Antibody design against a DUF309 domain-containing protein

The target is a DUF309 domain-containing protein from Bacillaceae. Every structure and every binding outcome described here was computed, and nothing was measured in the lab.

Target sequence: MYPHEYIQYLVHFHGDRDYFECHEILEEYWKKNDPGNKDSIWVGLILLSVSNYHHRRANFNGAKRTLKKAIKIFLLQEKSLKSLRLNQEQLMSLLQQRLDMMEKEIAYNNFDLPIYDSSLIDACKKTASKMGIKRGSESDLMNMDIIHKHLVRDRTSVIEERNRAVKFRKGNK
Starting antibody, heavy and light variable domains: VH: EVQLVESGGGLIQPGGSLRLSCAASGLTLSSYLMSWVRQAPGKGLEWVSVIAAGDATLYADSVKGRFTISRDNSKNTLYLQMNSLRAEDTAVYYCARRVGAPGSWGQGTLVTVSS VL: DIQMTQSPSSLSASVGDRVTITCQASQDIDSFLNWYQQKPGKAPKLLIYDASKLQTGVPSRFSGSGSGTDFTFTISSLQPEDIATYYCQQSLDYPYTFGQGTRLEIK

Predicted starting complex, target first:
Amino acid sequence: MYPHEYIQYLVHFHGDRDYFECHEILEEYWKKNDPGNKDSIWVGLILLSVSNYHHRRANFNGAKRTLKKAIKIFLLQEKSLKSLRLNQEQLMSLLQQRLDMMEKEIAYNNFDLPIYDSSLIDACKKTASKMGIKRGSESDLMNMDIIHKHLVRDRTSVIEERNRAVKFRKGNK
Amino acid sequence: EVQLVESGGGLIQPGGSLRLSCAASGLTLSSYLMSWVRQAPGKGLEWVSVIAAGDATLYADSVKGRFTISRDNSKNTLYLQMNSLRAEDTAVYYCARRVGAPGSWGQGTLVTVSS
Amino acid sequence: DIQMTQSPSSLSASVGDRVTITCQASQDIDSFLNWYQQKPGKAPKLLIYDASKLQTGVPSRFSGSGSGTDFTFTISSLQPEDIATYYCQQSLDYPYTFGQGTRLEIK
Repeated sequence: MYPHEYIQYLVHFHGDRDYFECHEILEEYWKKNDPGNKDSIWVGLILLSVSNYHHRRANFNGAKRTLKKAIKIFLLQEKSLKSLRLNQEQLMSLLQQRLDMMEKEIAYNNFDLPIYDSSLIDACKKTASKMGIKRGSESDLMNMDIIHKHLVRDRTSVIEERNRAVKFRKGNK
Repeated sequence: EVQLVESGGGLIQPGGSLRLSCAASGLTLSSYLMSWVRQAPGKGLEWVSVIAAGDATLYADSVKGRFTISRDNSKNTLYLQMNSLRAEDTAVYYCARRVGAPGSWGQGTLVTVSS
Repeated sequence: DIQMTQSPSSLSASVGDRVTITCQASQDIDSFLNWYQQKPGKAPKLLIYDASKLQTGVPSRFSGSGSGTDFTFTISSLQPEDIATYYCQQSLDYPYTFGQGTRLEIK
């Protein structure tokens, strides 16, 4: 029925608002199942979560640019949105409101995607329960670990590689 | 009550240009997908174009590169810029909230492309 | 592109008759099919969406059924004001496409 990765995406998107995890889940799925397709619905959902990540960090220009790219995909991919039971018109109305917020530099607040299948909502609730995540809970905007997760995790490996390169250049002391 | 009123139709020679307008009241255009649909005299309906959030657009192959859908949200008005007009573009042009969704259609404006 | 074929192209019926119009899609469109009524000189009016859902304000004598490729539109008891051309339209994928229309006349 629905890819498990889509359900996991929805659980993180609505539950703990972990947009970094949203991005990781679908990027892996996209590369495996629809590689190279930059117009894929999975890329659209990835870009949406990246836009929310930027918006929460008050990078309004990054949030706008990313969201506009997602919107173009959602327009092109109406058939895929139907398969995922996301109402395209309600989604477009919602995303226009988000763009207007970003233009006015209004701070991020939580929102939910317009899912119109009760069995999908039930599957999301069951998966969230197994993961210990409350669906529909407001994100704690003061939870810095969630908001900065991309930077904390990825920067450790970048720092380690940079340190190795510096040490190698100085003659293996 | 939702009203959509088209204007700007008329008689034009092949190769000419026209701009159609659709003034909306009772709905905020930026909240919806908005479409142009046309109907040649005595013929069926043909979807032409749609505009969505962030001014994302799609076009029918028959008009791609010649027609441009746009909107001015401050005037709550939808536009269709039609360039390089051909005889087969002769039709009544309707604006509508997204084709296949609940909503109103305008009454249409006639475009006639003839020598 | 998804081709939509309506049948019949025209029909005549008496007030009170049950009227049936069919629509066939060239590929599976699930339930993403709409029915419109167009009276002479007027814009199309949405009657039925998602194959079987009645648009607000539309009389209950109108109904739709079907899924996949085969769809049916029914007027249970024809009224004089139902003189119109009826169109089906798929809403699964762009470009949205319409049937060629069915002209309905009253005897």

1. Problem: Heavy Ala53 sits in CDR-H2, the second heavy-chain loop (residues are counted straight along each chain). What happens with tyrosine in place of Ala53, a large aromatic ring where there was a single methyl group? Solution: Predicted binding is much weaker, so the starting antibody remains the best design so far. Its Ala53 rests against target Ile71, Met92 and Gln96. With tyrosine, the model no longer settles on a docking it trusts, so no new contacts can be read. A likely reason is size, since the ring may need more room than this spot offers.

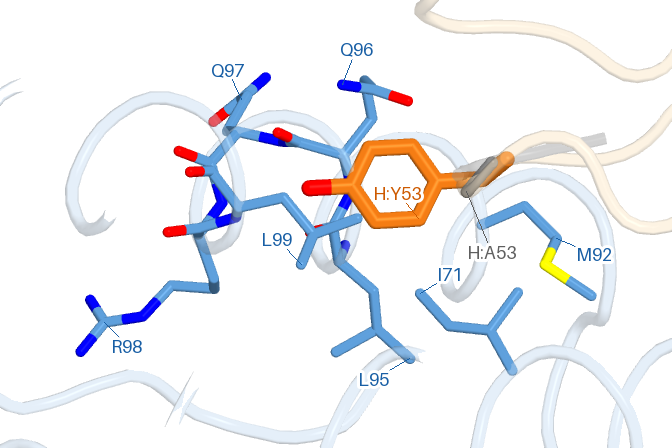
Tyrosine (orange) in place of heavy Ala53 (gray), laid onto the earlier design's pose, with target residues including Ile71, Met92 and Gln96 in blue. In every panel, a dashed line is a polar contact in that particular model; the discussion ignores those that don't recur across predictions.

2. Problem: Can two swaps toward greasy, branched side chains help together? This mutant has leucine in place of heavy Ala52, in CDR-H2, and isoleucine in place of light Tyr94, in CDR-L3. Solution: The pair makes predicted binding much weaker, and neither swap is kept. Before, heavy Ala52 touches target Leu75 and Met92, while light Tyr94 lies against target Glu78. Afterward the docking is too uncertain to interpret at either position. Because the swaps came together, this mutant can't say which one does the harm.

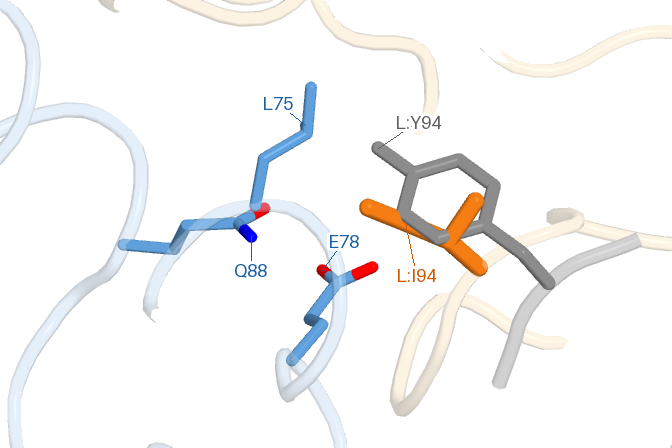
Isoleucine in place of light Tyr94, laid onto the earlier design's pose, with target residues Leu75, Glu78 and Gln88.

3. Problem: Would a more modest enlargement suit heavy position 53? Here the swap is valine in place of Ala53, which adds only two methyl groups. Solution: Even this is predicted to bind much more weakly, and alanine stays. The small side chain had been touching target Ile71, Met92 and Gln96, and the valine mutant gives no reliable docking to compare with it. Valine is greasy, as are two of those three neighbors, so polarity is an unlikely culprit. Limited space is the better guess, and it would fit the tyrosine result too.

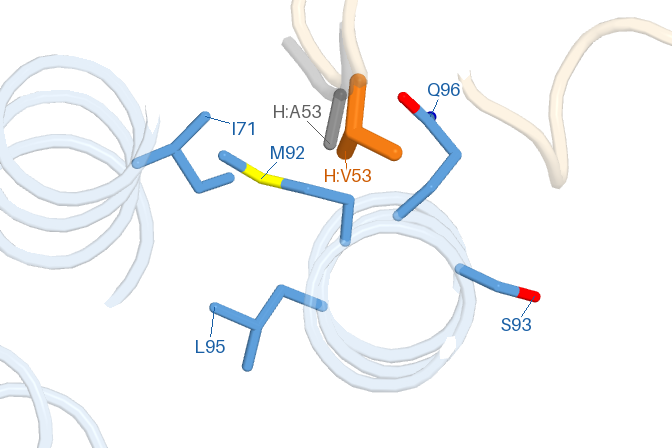
Valine in place of heavy Ala53, with target residues including Ile71, Met92 and Gln96.

4. Problem: How much can one hydroxyl group matter? The swap is phenylalanine in place of light Tyr94, in CDR-L3, which keeps the ring and removes only its polar tip. Solution: Much weaker predicted binding is the result, and Tyr94 is retained. In the best design so far, this tyrosine lies against target Glu78, but no hydrogen bond is seen between them. The mutant's docking can't be trusted, so its contacts are unknown. Losing a polar group beside a charged residue may hurt, yet the contacts don't really explain so large a drop.

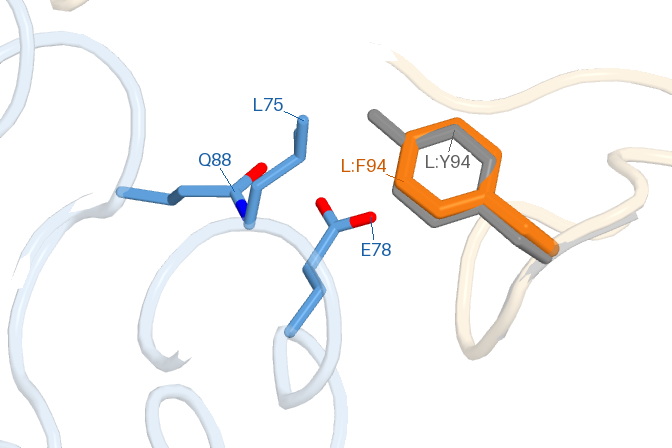
Phenylalanine in place of light Tyr94, laid onto the earlier design's pose, with target residues Leu75, Glu78 and Gln88.

5. Problem: What if a charge is reversed? Aspartate in place of heavy Arg97, in CDR-H3, turns a positive side chain into a negative one. Solution: Predicted binding is about the same, so the best design so far doesn't change. Arg97 had formed a salt bridge with target Glu89, and Asp97, which shares that residue's negative charge, holds no lasting contact with the target. Heavy Tyr32 also lets go of Glu89, while neighboring heavy Arg98 moves against it. That new contact may offset part of the loss, keeping a positive charge near Glu89.

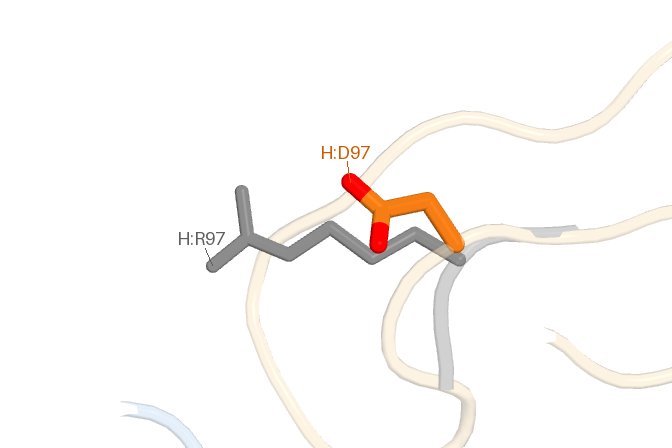
Aspartate in place of heavy Arg97, with the old binder laid onto the new pose and no target residue close enough to be drawn.

6. Problem: Does heavy position 33, in CDR-H1, need a greasy side chain? Threonine in place of Leu33 is smaller and carries a hydroxyl. Solution: With threonine, predicted binding becomes much weaker, and leucine is kept. Leu33 rests on target Glu89 and Met92. The mutant has no dependable docking, so what Thr33 would touch is unknown. The plainest inference is that threonine offers less greasy surface to Met92.

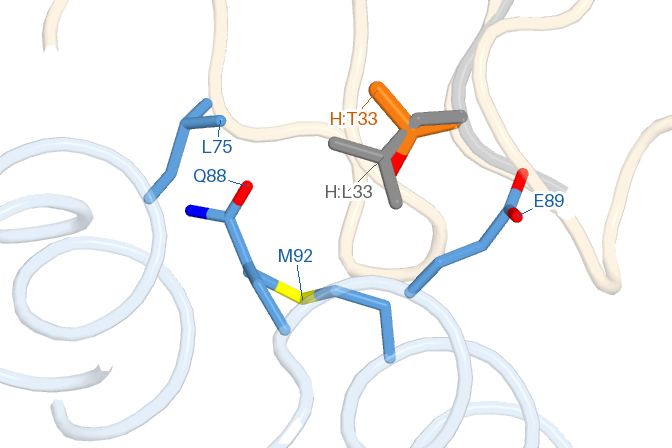
Threonine in place of heavy Leu33, laid onto the earlier design's pose, with target residues Leu75, Gln88, Glu89 and Met92.

7. Problem: Can the heavy chain gain from one greasier and one more polar residue? The mutant combines valine in place of Ala56, in CDR-H2, with asparagine in place of Ala101, in CDR-H3. Solution: There is little to choose between the designs, as predicted binding is roughly unchanged and neither swap is carried forward. Val56 keeps the contact with target Lys72 and adds Ile71, as a larger greasy side chain might. Ala101 had only a glancing contact with target Glu89, and Asn101 has none that lasts. Elsewhere, light Asp50 gains a salt bridge with target Lys82, but the backbone of light Ser91 loses its hydrogen bond to that same lysine. Gains and losses seem to balance.

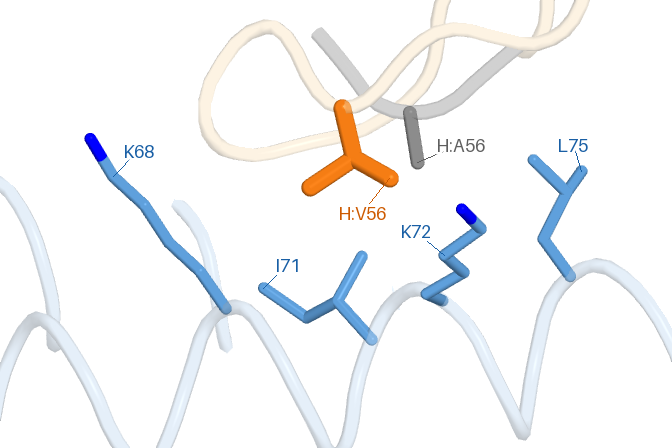
Valine in place of heavy Ala56, with target residues Lys68, Ile71, Lys72 and Leu75.

8. Problem: What does adding a hydroxyl do in CDR-L1? The swap is tyrosine in place of light Phe32, the same ring with a polar tip. Solution: Predicted binding is stronger, and the mutant becomes the best design so far, with Tyr32 carried forward. Phe32 lies against target Lys82. Tyr32 keeps that contact and adds a hydrogen bond to target Tyr116, which phenylalanine's side chain could not make. The backbone of light Leu92 also gains a hydrogen bond to Lys82. These extra polar contacts plausibly account for the gain.

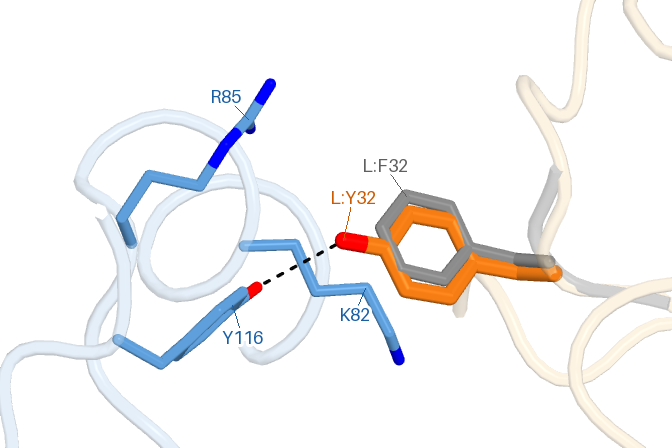
Tyrosine in place of light Phe32, with target residues Lys82, Arg85 and Tyr116.

9. Problem: Can heavy Gly54, in CDR-H2, make way for a long, positively charged side chain? The swap is arginine in place of Gly54. Solution: This mutant has much weaker predicted binding, and glycine stays. Gly54 has no side chain to offer, but its backbone hydrogen-bonds to target Gln96. With arginine, the docking is no longer reliable, so the fate of that bond can't be judged. Arginine's bulk is a reasonable suspect at a place where the backbone itself meets the target.

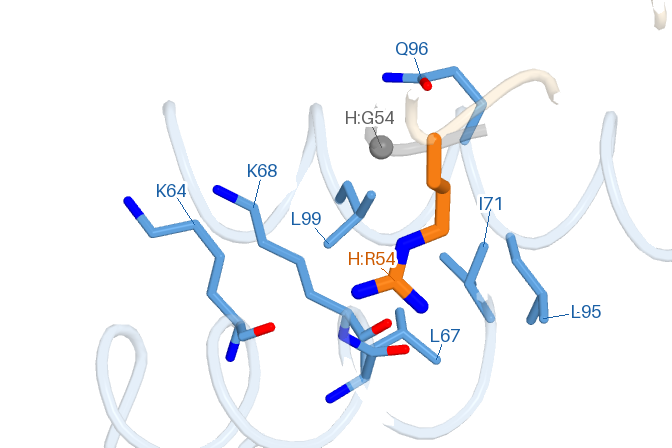
Arginine in place of heavy Gly54, laid onto the earlier design's pose, with target residues including Lys64, Lys68, Ile71 and Gln96.

10. Problem: And if the same glycine gains just one methyl group? Here the swap is alanine in place of heavy Gly54. Solution: Predicted binding barely moves, and the best design so far keeps its glycine. Ala54 still makes the backbone hydrogen bond to target Gln96, and its methyl group touches target Ile71. So small an addition seems to be accommodated, though the extra greasy contact brings no clear predicted benefit.

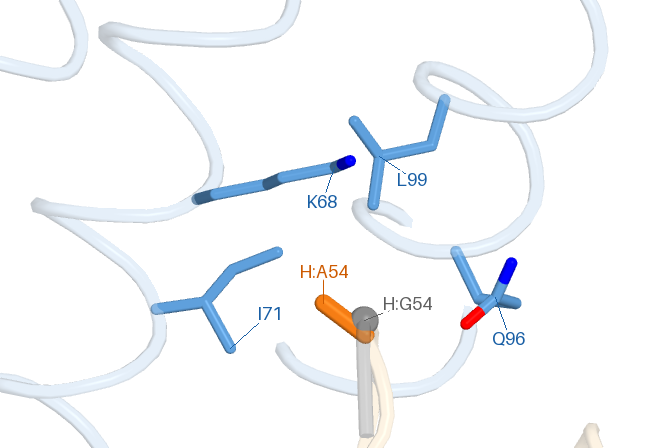
Alanine in place of heavy Gly54, with target residues Lys68, Ile71, Gln96 and Leu99.

11. Problem: Does a changed light chain alter the answer at heavy position 53? Tyrosine in place of Ala53 is tried again, now alongside light Tyr32. Solution: Again the mutant's predicted binding is much weaker, and Ala53 remains. The alanine still touches target Ile71, Met92 and Gln96, and tyrosine again leaves the model without a docking it can stand behind. The repeat agrees with the idea that this position has little room, whichever residue is at light position 32.

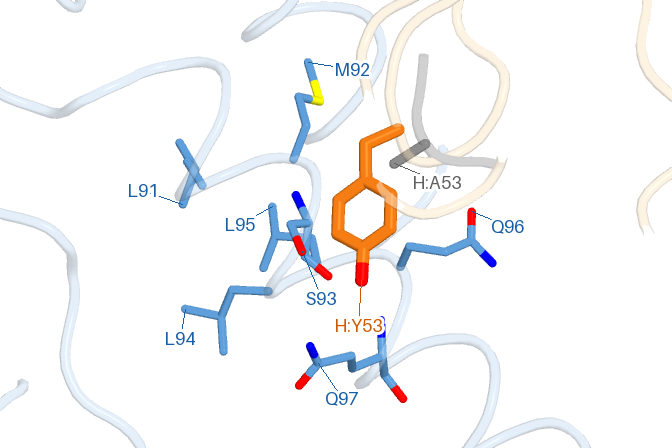
Tyrosine in place of heavy Ala53, laid onto the earlier design's pose, with target residues including Met92, Ser93, Gln96 and Gln97.

12. Problem: Could a positive charge serve at heavy position 33, in CDR-H1? The swap is arginine in place of Leu33. Solution: Predicted binding turns out much weaker, so leucine stays. In the best design so far, Leu33 touches target Gln88, Glu89 and Met92. Arg33 instead forms a salt bridge with target Glu105, and the whole antibody is docked differently. The charge finds a partner, but away from the original site. An arginine is probably a poor substitute for a greasy residue beside Met92.

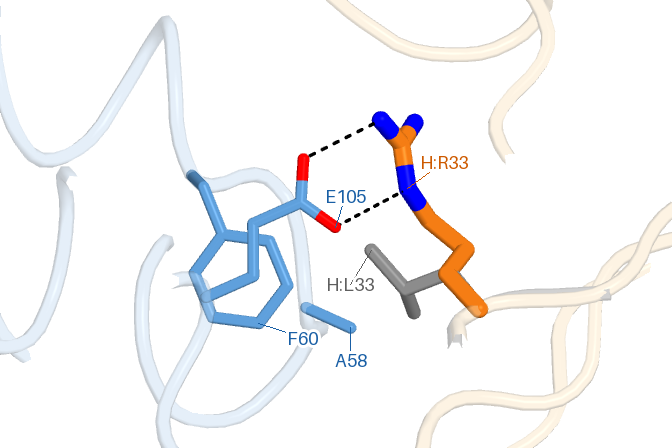
Arginine in place of heavy Leu33, with the old binder laid onto the new pose and target residues Ala58, Phe60 and Glu105.

13. Problem: Is a still larger aromatic useful in CDR-L1? This mutant has tryptophan in place of light Tyr32. Solution: It has stronger predicted binding and becomes the best design so far, carrying Trp32 forward. The hydrogen bond from Tyr32 to target Tyr116 disappears, while the contact with target Lys82 remains. Tryptophan's broader aromatic surface may suit the long, positively charged lysine well enough to outweigh the lost bond.

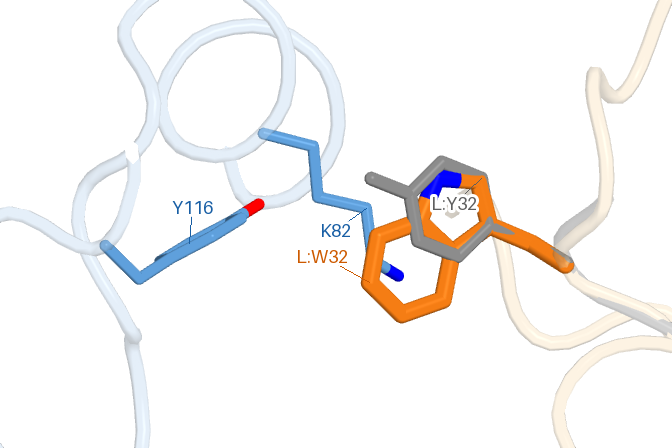
Tryptophan in place of light Tyr32, with the old binder laid onto the new pose and target residues Lys82 and Tyr116.

14. Problem: What comes of a small polar residue in one chain and a larger aromatic in the other? The swaps are serine in place of heavy Gly54, in CDR-H2, and tryptophan in place of light Tyr96, in CDR-L3. Solution: Together they give much weaker predicted binding, and both are dropped. Gly54 had its backbone hydrogen bond to target Gln96, and Tyr96 both touched and hydrogen-bonded to target Glu78. The new docking is too doubtful to show what survives. Alanine was tolerated at 54, but serine and Trp96 appear only as a pair, so the blame can't be assigned.

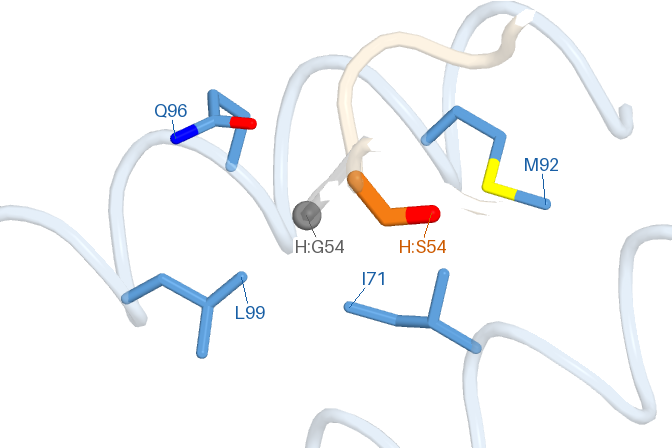
Serine in place of heavy Gly54, laid onto the earlier design's pose, with target residues Ile71, Met92, Gln96 and Leu99.

15. Problem: Can a residue at the edge of CDR-H1 do more? Tyrosine in place of heavy Ser31 is paired with glutamate in place of light Asp93, in CDR-L3, which is one carbon longer with the same charge. Solution: The pair yields stronger predicted binding and becomes the best design so far, with both swaps carried forward. Ser31 had only a slight contact with target Ser93. Tyr31 reaches target Gln96 and Gln97 and hydrogen-bonds to Asp100. Glu93 keeps Asp93's contact with target Lys79, while light Tyr94 loses its contact with Glu78. The new contacts point to Tyr31, but the swaps weren't tested apart.

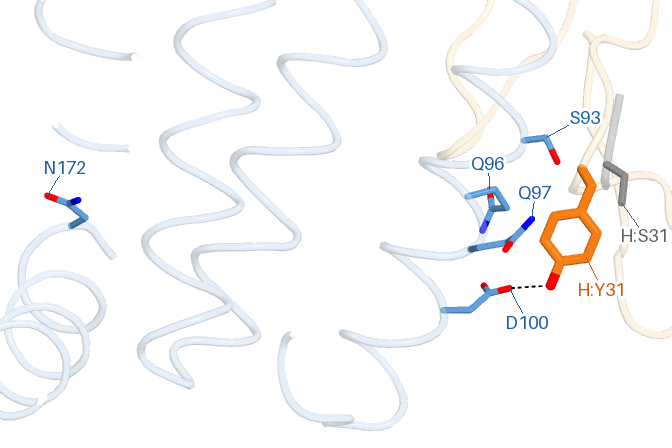
Tyrosine in place of heavy Ser31, with target residues including Ser93, Gln96, Gln97 and Asp100.

16. Problem: Does histidine work at heavy position 33, with an added negative charge in the light chain? The mutant has histidine in place of heavy Leu33, in CDR-H1, and glutamate in place of light Gln27, in CDR-L1. Solution: Predicted binding is weaker, though the docking stays readable, and neither swap is kept. His33 still touches target Gln88 and Met92 but loses Glu89, and heavy Ala52 loses Met92. Glu27 gains a salt bridge with target Lys79, where Gln27 had only a slight contact. That gain doesn't rescue the pair, perhaps because histidine is more polar than leucine.

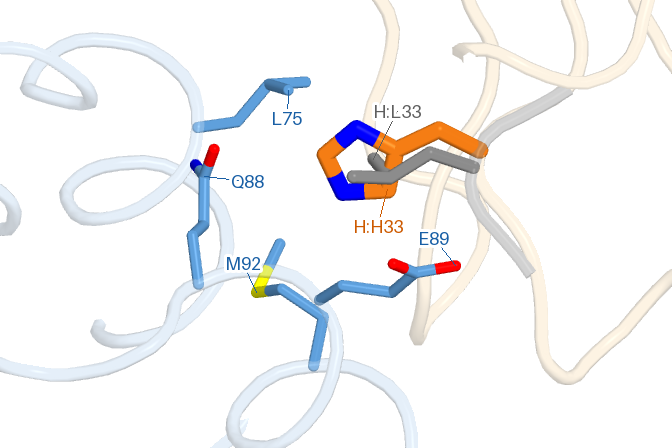
Histidine in place of heavy Leu33, with target residues Leu75, Gln88, Glu89 and Met92.

The overall best is the design from trial 15, with heavy Tyr31, light Trp32 and light Glu93. Its predicted binding is much stronger than that of the starting antibody.

Final antibody, heavy and light variable domains: VH: EVQLVESGGGLIQPGGSLRLSCAASGLTLSYYLMSWVRQAPGKGLEWVSVIAAGDATLYADSVKGRFTISRDNSKNTLYLQMNSLRAEDTAVYYCARRVGAPGSWGQGTLVTVSS VL: DIQMTQSPSSLSASVGDRVTITCQASQDIDSWLNWYQQKPGKAPKLLIYDASKLQTGVPSRFSGSGSGTDFTFTISSLQPEDIATYYCQQSLEYPYTFGQGTRLEIK

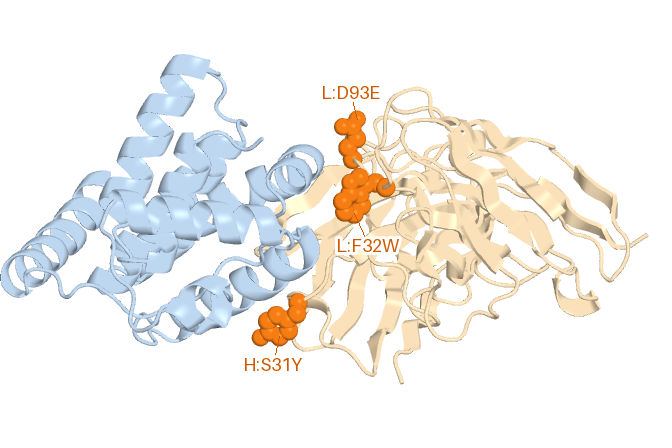
The whole final complex, with the target in pale blue, the binder in pale orange and the side chains that differ from the start as orange spheres.

What this target wants from a binder

On the heavy chain, the predictions favor a compact, greasy center. Leucine at 33 suits the patch around target Met92: threonine and arginine are each much weaker there, and histidine is weaker in a pair. Position 53 favors alanine, since both valine and tyrosine fail. Position 54 accepts glycine or alanine but not arginine, while serine remains unresolved. Tyrosine at 31 looks useful for reaching Gln96, Gln97 and Asp100, although it was tested only with light Glu93. Arg97 forms a salt bridge with Glu89, yet the near-neutral aspartate swap suggests that it isn't essential.

On the light chain, position 32 wants a broad aromatic against Lys82, with predicted binding rising from phenylalanine to tyrosine to tryptophan. Tyrosine is favored at 94, where phenylalanine alone is much weaker for reasons the contacts leave unclear. Tyr96 hydrogen-bonds to Glu78 and is worth keeping, though its replacement was never tested alone.

The predictions advise against bulk at heavy 53, a large charged side chain at heavy 54, and polar or charged replacements for heavy Leu33.